What a computed antibody interface against SRP19 does and doesn't tolerate

The target is the signal recognition particle 19 kDa protein (SRP19) from Candidatus Helarchaeota archaeon, possibly a single domain of it: MRNKKQYYFYPVYFDANRSRSQGRRVKKKLAVKSPSIQDLAQAATILDVPFELNSEAIYPRFWWIPSGRLQVKKDEAIKNKNALLKKIAMQLRKIHVKK

The starting antibody Fv, heavy chain (HC) then light chain (LC), each numbered straight along from its first residue: VH: QVQLVQSGAEVKKPGSSVKVSCKASGGKFNEGGFSWVRQAPGQGLEWMGWIRPVLGDTNYAQKFQGRVIITADESSNTAYMELNSLKSEDTAVYYCAKRRYIPEISRGRFRMNSTWIWGQGTMVTVSS VL: DIVLTQTPLSLPVSLGDQASISCRSSQSLLDSFGDTELHWYLQKPGQSPKLLIYKASNRASGVPDRFSGSGSGTDFTLKISRVEAEDLGVYFCSQDQYSKELTFGAGTKLELK

Backbone model:
């Protein structure tokens, strides 16, 4: 279903083990190894943005691995998806370091 | 769980300022945002503003725009609300509230309920 | 800006009565996830507000089943099937539009006749 009021984020966007052609959307220095959908949820709670997880969502390139996705309501304080993408990546690195 | 402890009661003169603190303990300070809400004697709850410390933004109710400053200090796990140019009408109990996320799973969707955890309140009296 | 209008502002009851409190929103509270971000709080004298009902109809943990919430869109109701002494206080509805503001109704004082 197309949802014009939400941004979608998949774990692969932030995965240091994946190339950009495989779906990574952040620079490798901002990426983390094998991020989980739970890591994305924690990042969203830290940022205090409204979200929902779809744990069964499939990134089309990796249809055999249901990674889930983070669905974030658009709001006026979040200027665009790329700005939020970078904020999420920064929080994932902090979460991942503590692991 | 997260507990919020606010600074003590204050008595202020008109035209002065007050800065109320709200210290979070027993949890992660930077998870969730903070709101400040006041309640004049015998009156309802009035939202003043919120801060998202990590995202780095604030939003103030129009009534308080220009008089309220909400800040957060991660090093002390403390949020602050400063109200300037005090009037007798600003006599109220000032509450901080922190958003808490509670997960809920429903048929492959992981929903995040959010609730507010409230501090004990800080009485600010403005007497002429 | 969203305005929440509560009625009545004062609700005198006897213990054991059924009580009903209304909250009307100036705008629909249905969000893009299909959730209704309308919540109910009870504030007892000298205490901070305590959550009773979240997302219009869900009882918070530890809240007795005599409390129920209903409604959708703009019109919401909190009901207490049999009022007990511990239920006395001021009831507030609240909405939480993450991106803008947190709004409260004016409150309904539930008190003995």

Every structure here is a model, and every gain or loss in binding is a computed prediction, not a lab measurement.

The first design makes one swap in CDR-H2, HC Leu55 to Met. In the starting sequence, this leucine sits against target Leu47 and the carbon chain of target Lys87. The Met version is a better predicted binder than the start, so Met55 is carried forward into the parent sequence. The methionine stays against Leu47 and Lys87, and its backbone now also hydrogen-bonds to Lys87. Elsewhere, the salt bridge from LC Lys100 to target Glu76 is no longer seen. A likely reason for the gain is that methionine keeps the greasy contact while the loop picks up a polar one.

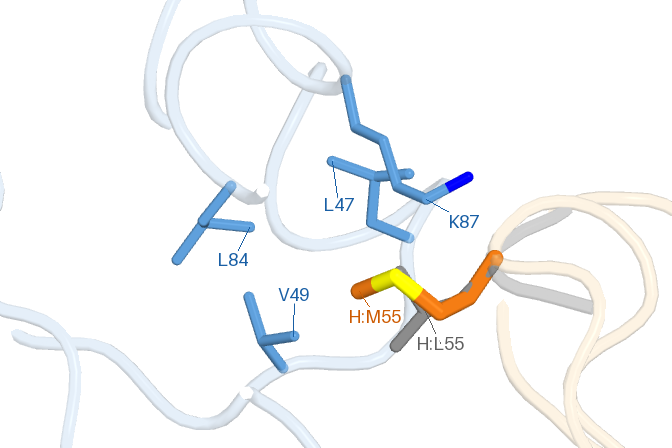
Close-up of HC Leu55 to Met, with target Leu47, Val49, Leu84 and Lys87; the old side chain is gray, the new one orange and the target blue. The close-ups each come from a single predicted structure, whose polar contacts are dashed; the text follows the consensus of the predictions, so the two can differ.

Next comes a swap in the long CDR-H3 loop, HC Gly108 to Pro. In the parent sequence the glycine has no steady contact with the target. Predicted binding is about the same, and glycine stays. In the model, the proline's backbone hydrogen-bonds to target Ser55, and its ring rests against target Glu56. These extra contacts bring no predicted gain, and the model doesn't show why.

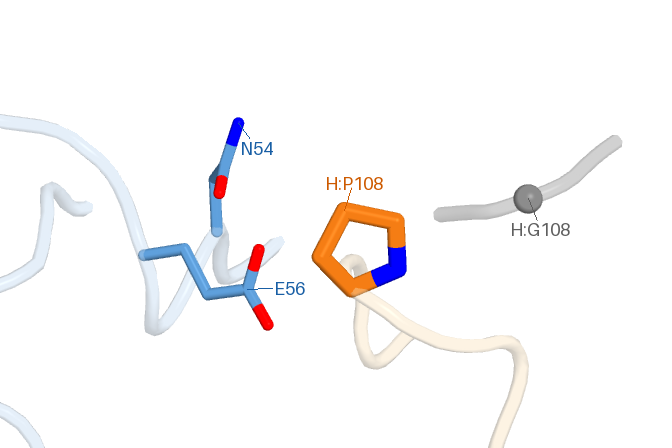
Close-up of HC Gly108 to Pro, with the old binder laid onto the new pose and target Asn54 and Glu56 drawn.

Further along CDR-H3, the next design swaps HC Met112 to Ser. The methionine lies against the ring of target Phe51. With serine there, predicted binding is stronger than the parent's, and Ser112 joins Met55 in the parent sequence. Serine still touches Phe51, but now the two backbones are hydrogen-bonded, and the serine side chain also bonds to the Phe51 backbone. HC Gly108 gains a backbone hydrogen bond with target Ser55 as well. The small, polar side chain probably lets the loop run closer alongside the target strand.

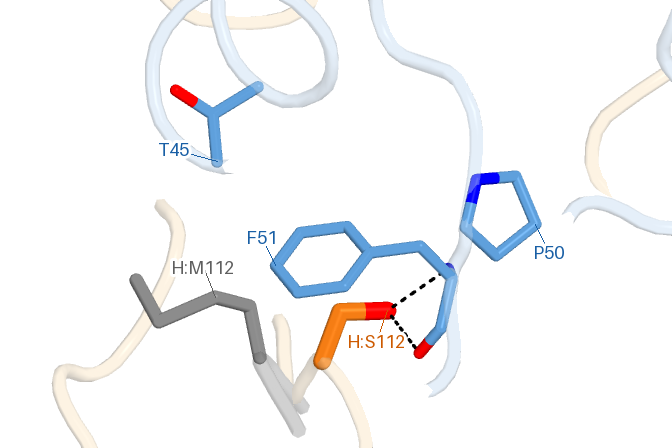
Close-up of HC Met112 to Ser, with target Thr45, Pro50 and Phe51.

HC Arg52 to Tyr is the next swap, in CDR-H2. The arginine side chain hydrogen-bonds to the backbones of target Asp48 and Glu76 and lies along Asp48. The Tyr version is a far poorer predicted binder, so arginine stays. The model cannot place the tyrosine reliably, so there are no new contacts to interpret. The likely problem is the loss of a positive charge in a spot surrounded by Asp48, Asp75 and Glu76.

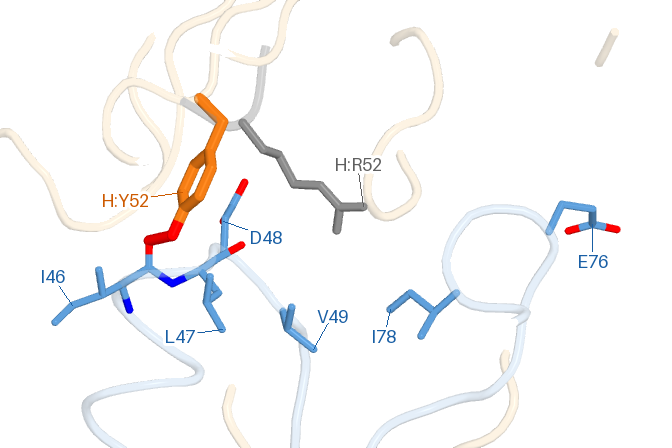
Close-up of HC Arg52 to Tyr, with target Ile46, Leu47, Asp48, Val49, Glu76 and Ile78.

The next design keeps the charge but changes the side chain: HC Arg109 to Lys, in CDR-H3. The arginine forms a salt bridge with target Glu52. This swap leaves predicted binding roughly level with the parent sequence, which keeps its arginine. Lysine still lies against Glu52, though the salt bridge isn't seen in the model. Since both residues are positive, both should suit an acidic neighbor, which may be why little changes.

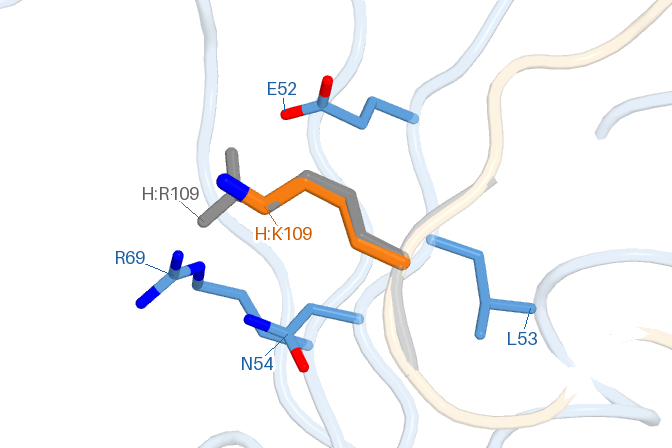
Close-up of HC Arg109 to Lys, with target Glu52, Leu53, Asn54 and Arg69.

On the light chain, the next design swaps LC Tyr98 to Ser in CDR-L3. The tyrosine rests on target Pro50. Losing the whole ring makes no real difference to predicted binding, and the parent sequence is unchanged. Serine still touches Pro50, while HC Arg52 now forms a salt bridge with target Asp75 and LC Ser99 hydrogen-bonds to the same aspartate. Those new polar contacts may offset the lost ring surface.

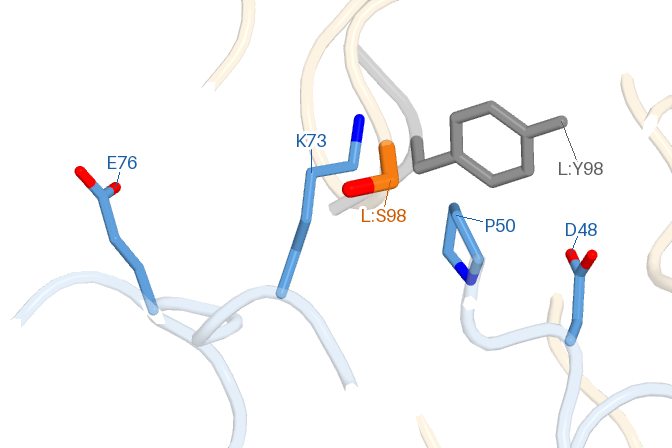
Close-up of LC Tyr98 to Ser, with target Asp48, Pro50, Lys73 and Glu76.

The same position is swapped again, this time LC Tyr98 to Thr, replacing the same tyrosine contact with target Pro50. Once more the design is on a par with the parent sequence, and tyrosine stays. Threonine touches Pro50 too, and HC Arg52 again reaches Asp75. Taken with serine, this suggests that the aromatic ring contributes little here.

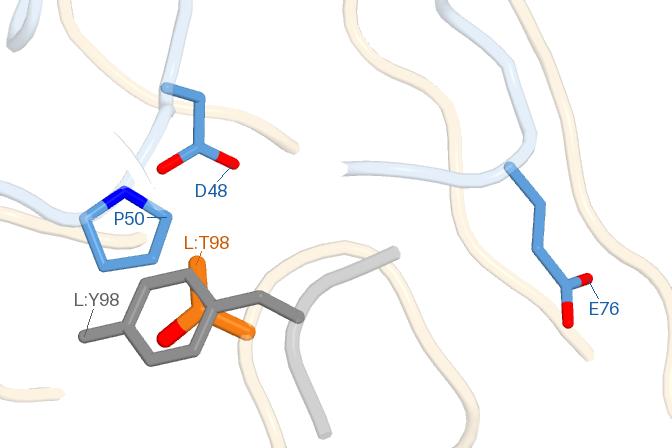
Close-up of LC Tyr98 to Thr, with target Asp48, Pro50 and Glu76.

Back at the position that now holds serine, the next design swaps HC Ser112 to Arg. The serine is paired with Phe51 through its backbone and also bonds to it through its side chain. The Arg version is a poorer predicted binder, so serine stays. The arginine still lies on Phe51 and finds new hydrogen bonds to target Gln42 and Thr45, but the backbone pairing with Phe51 is gone, and so is the one between HC Gly32 and Thr45. A long, charged side chain probably doesn't fit this close pairing.

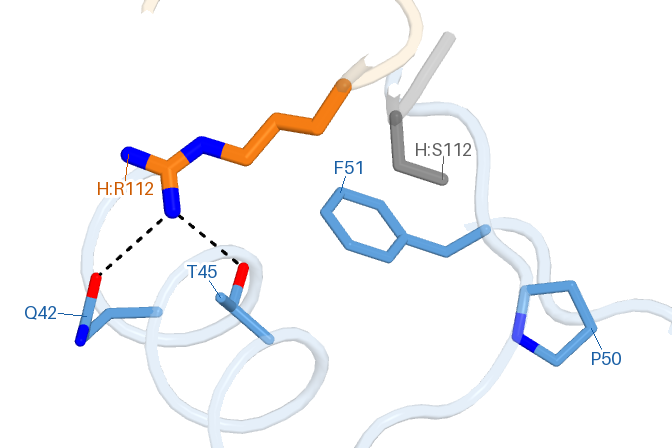
Close-up of HC Ser112 to Arg, with target Gln42, Thr45, Pro50 and Phe51.

That glycine in CDR-H1 is the next to change: HC Gly32 to Met. In the parent sequence its backbone hydrogen-bonds with the backbone of target Thr45. Predicted binding is weaker with methionine, and glycine stays. The new side chain covers Thr45 and Asp48, but the backbone bond is lost, and HC Tyr101 lets go of Asp48. Any side chain at all takes up room that glycine leaves free, which may be what pushes the loop out of place.

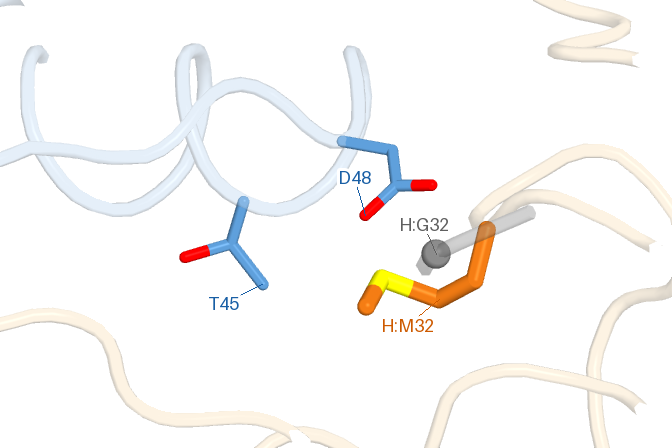
Close-up of HC Gly32 to Met, with target Thr45 and Asp48.

HC Gly32 to Arg tests the same spot and the same backbone bond to Thr45 with a charged side chain. This one is a far poorer predicted binder than the parent sequence, which keeps its glycine. On paper the arginine looks well placed, with a salt bridge to Asp48 and a side-chain hydrogen bond to the Thr45 backbone. The backbone-to-backbone bond is missing, though, and bulk next to the target is again the likeliest cost.

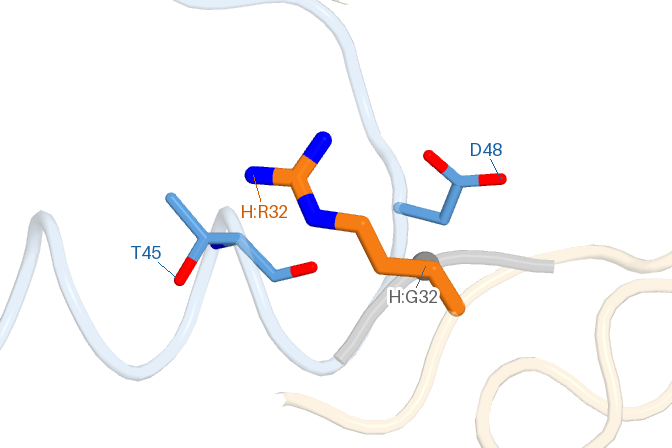
Close-up of HC Gly32 to Arg, with target Thr45 and Asp48.

In CDR-H2, the next design swaps HC Met55 to Ile. Methionine sits against target Leu47, Ile78 and Lys87, with its backbone hydrogen-bonded to Lys87. With isoleucine, the result is a poorer predicted binder, and Met55 is kept. Isoleucine touches the same residues but loses the backbone bond to Lys87, even as HC Arg52 gains a salt bridge with Asp75. Isoleucine is stiffer and branches close to the backbone, so it may not let the loop settle in the same way.

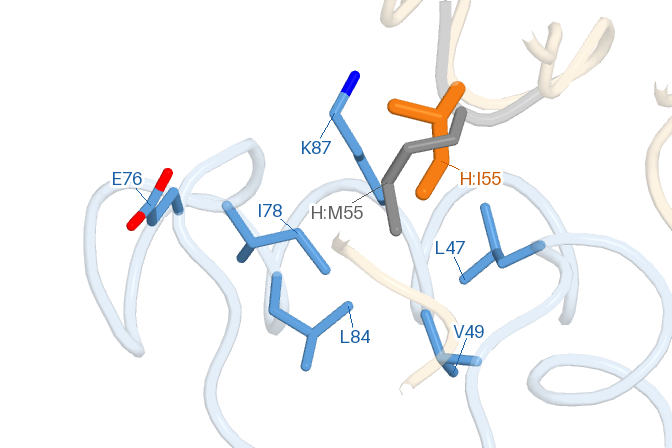
Close-up of HC Met55 to Ile, with target Leu47, Val49, Glu76, Ile78, Leu84 and Lys87.

HC Tyr101 to Trp comes next, in CDR-H3. The tyrosine lies over target Thr45 and Asp48 and hydrogen-bonds to Asp48. The Trp version matches the parent sequence in predicted binding, without improving on it, so tyrosine stays. Tryptophan keeps these contacts, spreads onto target Val49 and Pro50, and bonds to the Thr45 backbone. Both are large aromatic residues that can hydrogen-bond, which probably explains why they are interchangeable here.

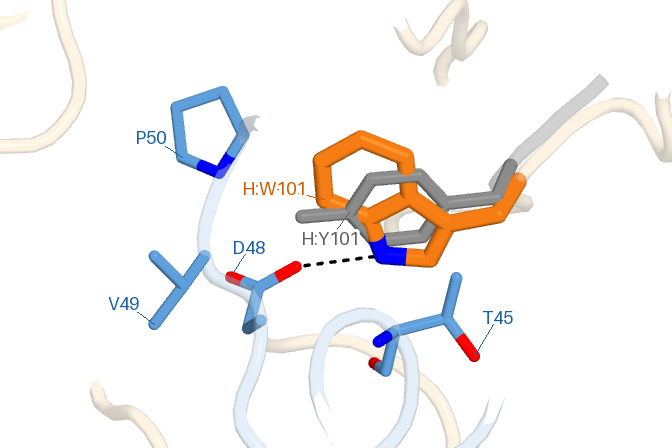
Close-up of HC Tyr101 to Trp, with target Thr45, Asp48, Val49 and Pro50.

The next design puts a smaller ring at the same position, HC Tyr101 to His, in place of the tyrosine that covers Thr45 and bonds to Asp48. It is predicted to bind less well than the parent sequence, which is left as it was. Histidine keeps the hydrogen bond to Asp48 and the contact with Thr45, but no longer lies along Asp48, and the HC Gly108 bond to Ser55 disappears. The smaller, more polar ring probably covers too little of the surface.

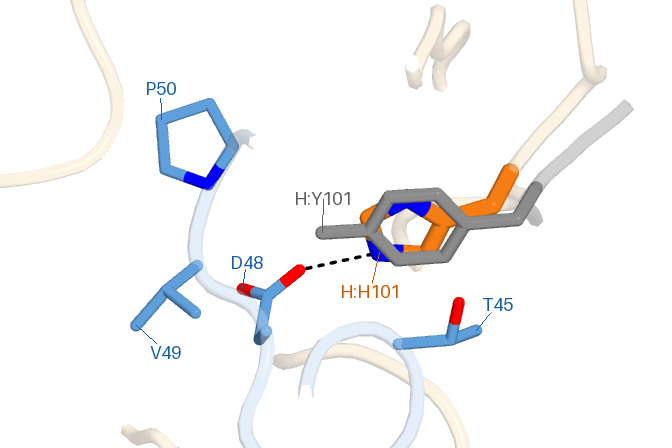
Close-up of HC Tyr101 to His, with target Thr45, Asp48, Val49 and Pro50.

At the start of CDR-H3, HC Arg99 is swapped to Lys. The arginine forms a salt bridge with target Asp48 and lies against it. There is no clear change in predicted binding, and arginine stays. Lysine makes the same salt bridge and the same contact, as expected when one positive side chain replaces another.

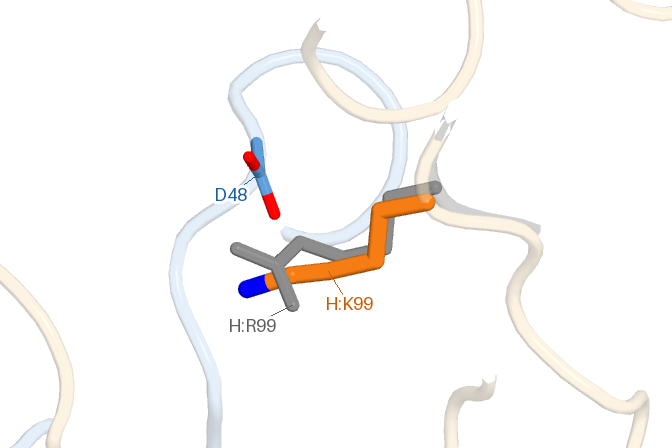
Close-up of HC Arg99 to Lys, with target Asp48.

The next swap, LC Phe33 to Glu in CDR-L1, is a drastic one. The phenylalanine lies across target Gln6, Pro50, Phe51, Glu52, Gln71, Val72 and Lys73. Even so, the design comes out about equal to the parent sequence, which keeps its phenylalanine. Glutamate makes only a hydrogen bond to Gln6, and it sits near the like-charged Glu52. The contacts don't explain why so little predicted binding is lost.

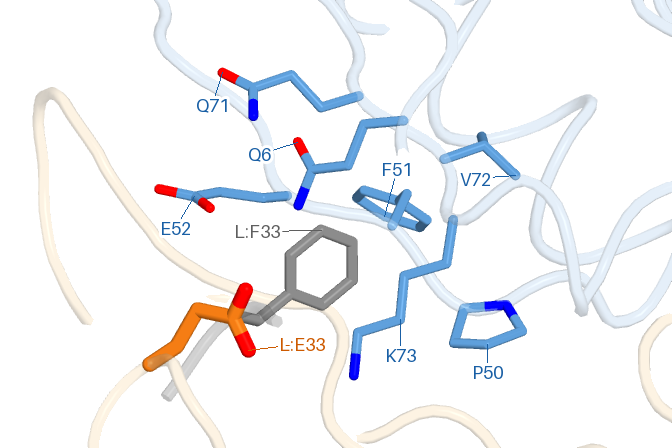
Close-up of LC Phe33 to Glu, with target Gln6, Pro50, Phe51, Glu52, Gln71, Val72 and Lys73.

HC Arg52 to Trp returns to the CDR-H2 arginine that bonds to the backbones of Asp48 and Glu76. Predicted binding is far weaker than the parent's, and arginine stays. As with tyrosine, the model gives no dependable position for the new residue. Neither aromatic residue can replace the positive charge beside these acidic residues, which remains the simplest explanation.

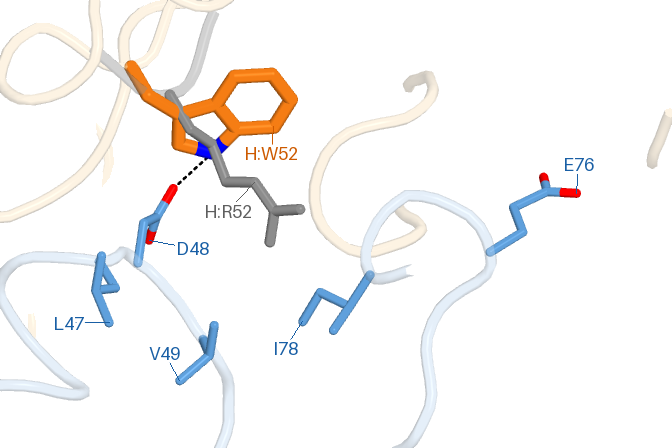
Close-up of HC Arg52 to Trp, with target Leu47, Asp48, Val49, Glu76 and Ile78.

In CDR-H1, the next design swaps HC Gly33 to Asp. The glycine's backbone hydrogen-bonds to target Asp48. The Asp version is a far poorer predicted binder, and the parent sequence keeps glycine. The new aspartate sits close to Asp48, negative against negative. The glycine's bond is lost, as are the neighboring HC Gly32 bond to Thr45 and the HC Arg52 contacts with Asp48. New salt bridges elsewhere don't make up for it, and charge repulsion is the likely cause.

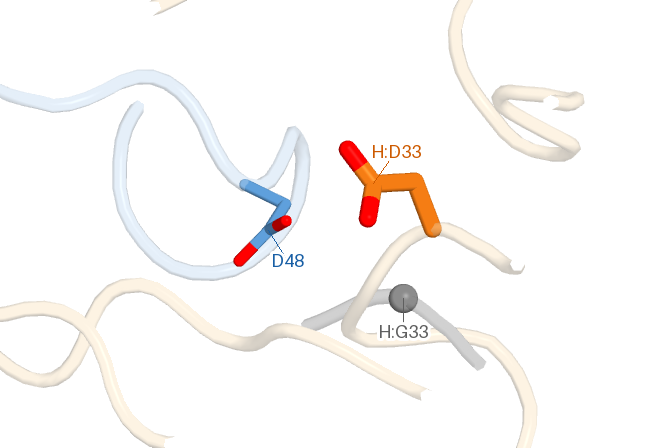
Close-up of HC Gly33 to Asp, with target Asp48.

The last design repeats HC Gly108 to Pro, now in a parent sequence that carries Ser112 and in which the glycine's backbone already bonds to Ser55. Again, predicted binding holds steady, and glycine stays. Proline keeps the Ser55 bonds and adds contact with Glu56, which seems to matter little in either setting.

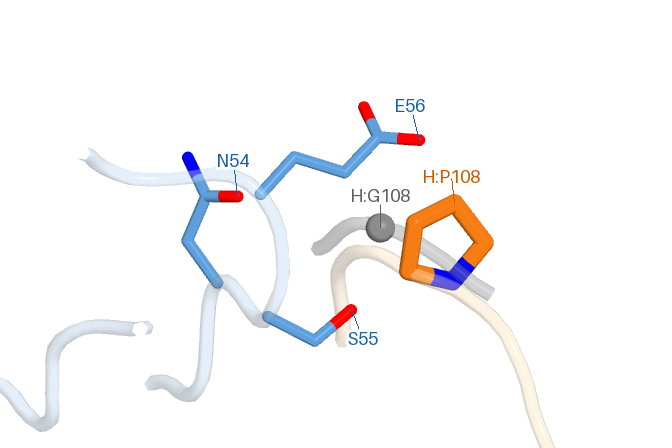
Close-up of HC Gly108 to Pro, with target Asn54, Ser55 and Glu56.

The overall best is therefore the parent sequence with HC Met55 and HC Ser112, a far better predicted binder than the start: VH: QVQLVQSGAEVKKPGSSVKVSCKASGGKFNEGGFSWVRQAPGQGLEWMGWIRPVMGDTNYAQKFQGRVIITADESSNTAYMELNSLKSEDTAVYYCAKRRYIPEISRGRFRSNSTWIWGQGTMVTVSS VL: DIVLTQTPLSLPVSLGDQASISCRSSQSLLDSFGDTELHWYLQKPGQSPKLLIYKASNRASGVPDRFSGSGSGTDFTLKISRVEAEDLGVYFCSQDQYSKELTFGAGTKLELK

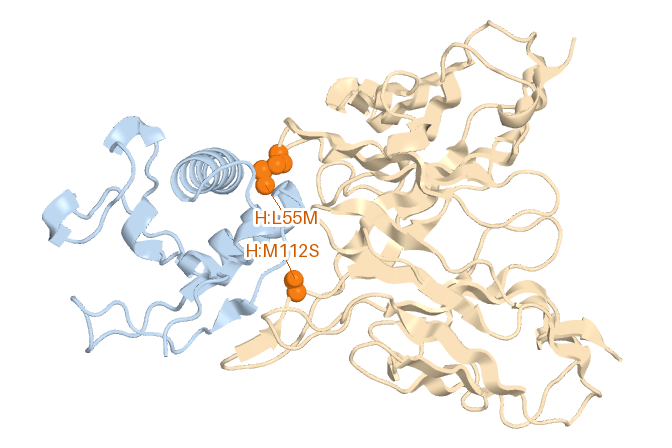
The whole final complex, with the target pale blue, the binder pale orange and the side chains that differ from the start shown as orange spheres.

So what does this target want from a binder? The predictions favor a heavy chain that fits closely around target residues 45 to 53. HC 32 should stay glycine, since both larger residues tried there do worse. HC 33 also favors glycine, although only aspartate was tried, so size and charge can't be separated. HC 52 wants arginine, and aromatic residues should be avoided there; lysine is untested. HC 55 favors flexible, greasy methionine over leucine or isoleucine. HC 112 favors small, polar serine over methionine or arginine.

HC 101 wants a large aromatic residue, Tyr or Trp, rather than His. HC 99 and HC 109 face acidic residues and accept either Arg or Lys. HC 108 takes Gly or Pro equally well. On the light chain, positions 33 and 98 look forgiving, so they may be places to adjust other properties. The salt bridges from HC Arg111 to Glu52 and from LC Asp31 to Lys73 look sensible, but no swap tested them. Above all, avoid negative charge near Asp48, and don't trade backbone hydrogen bonds for a bigger side chain just because it adds contacts.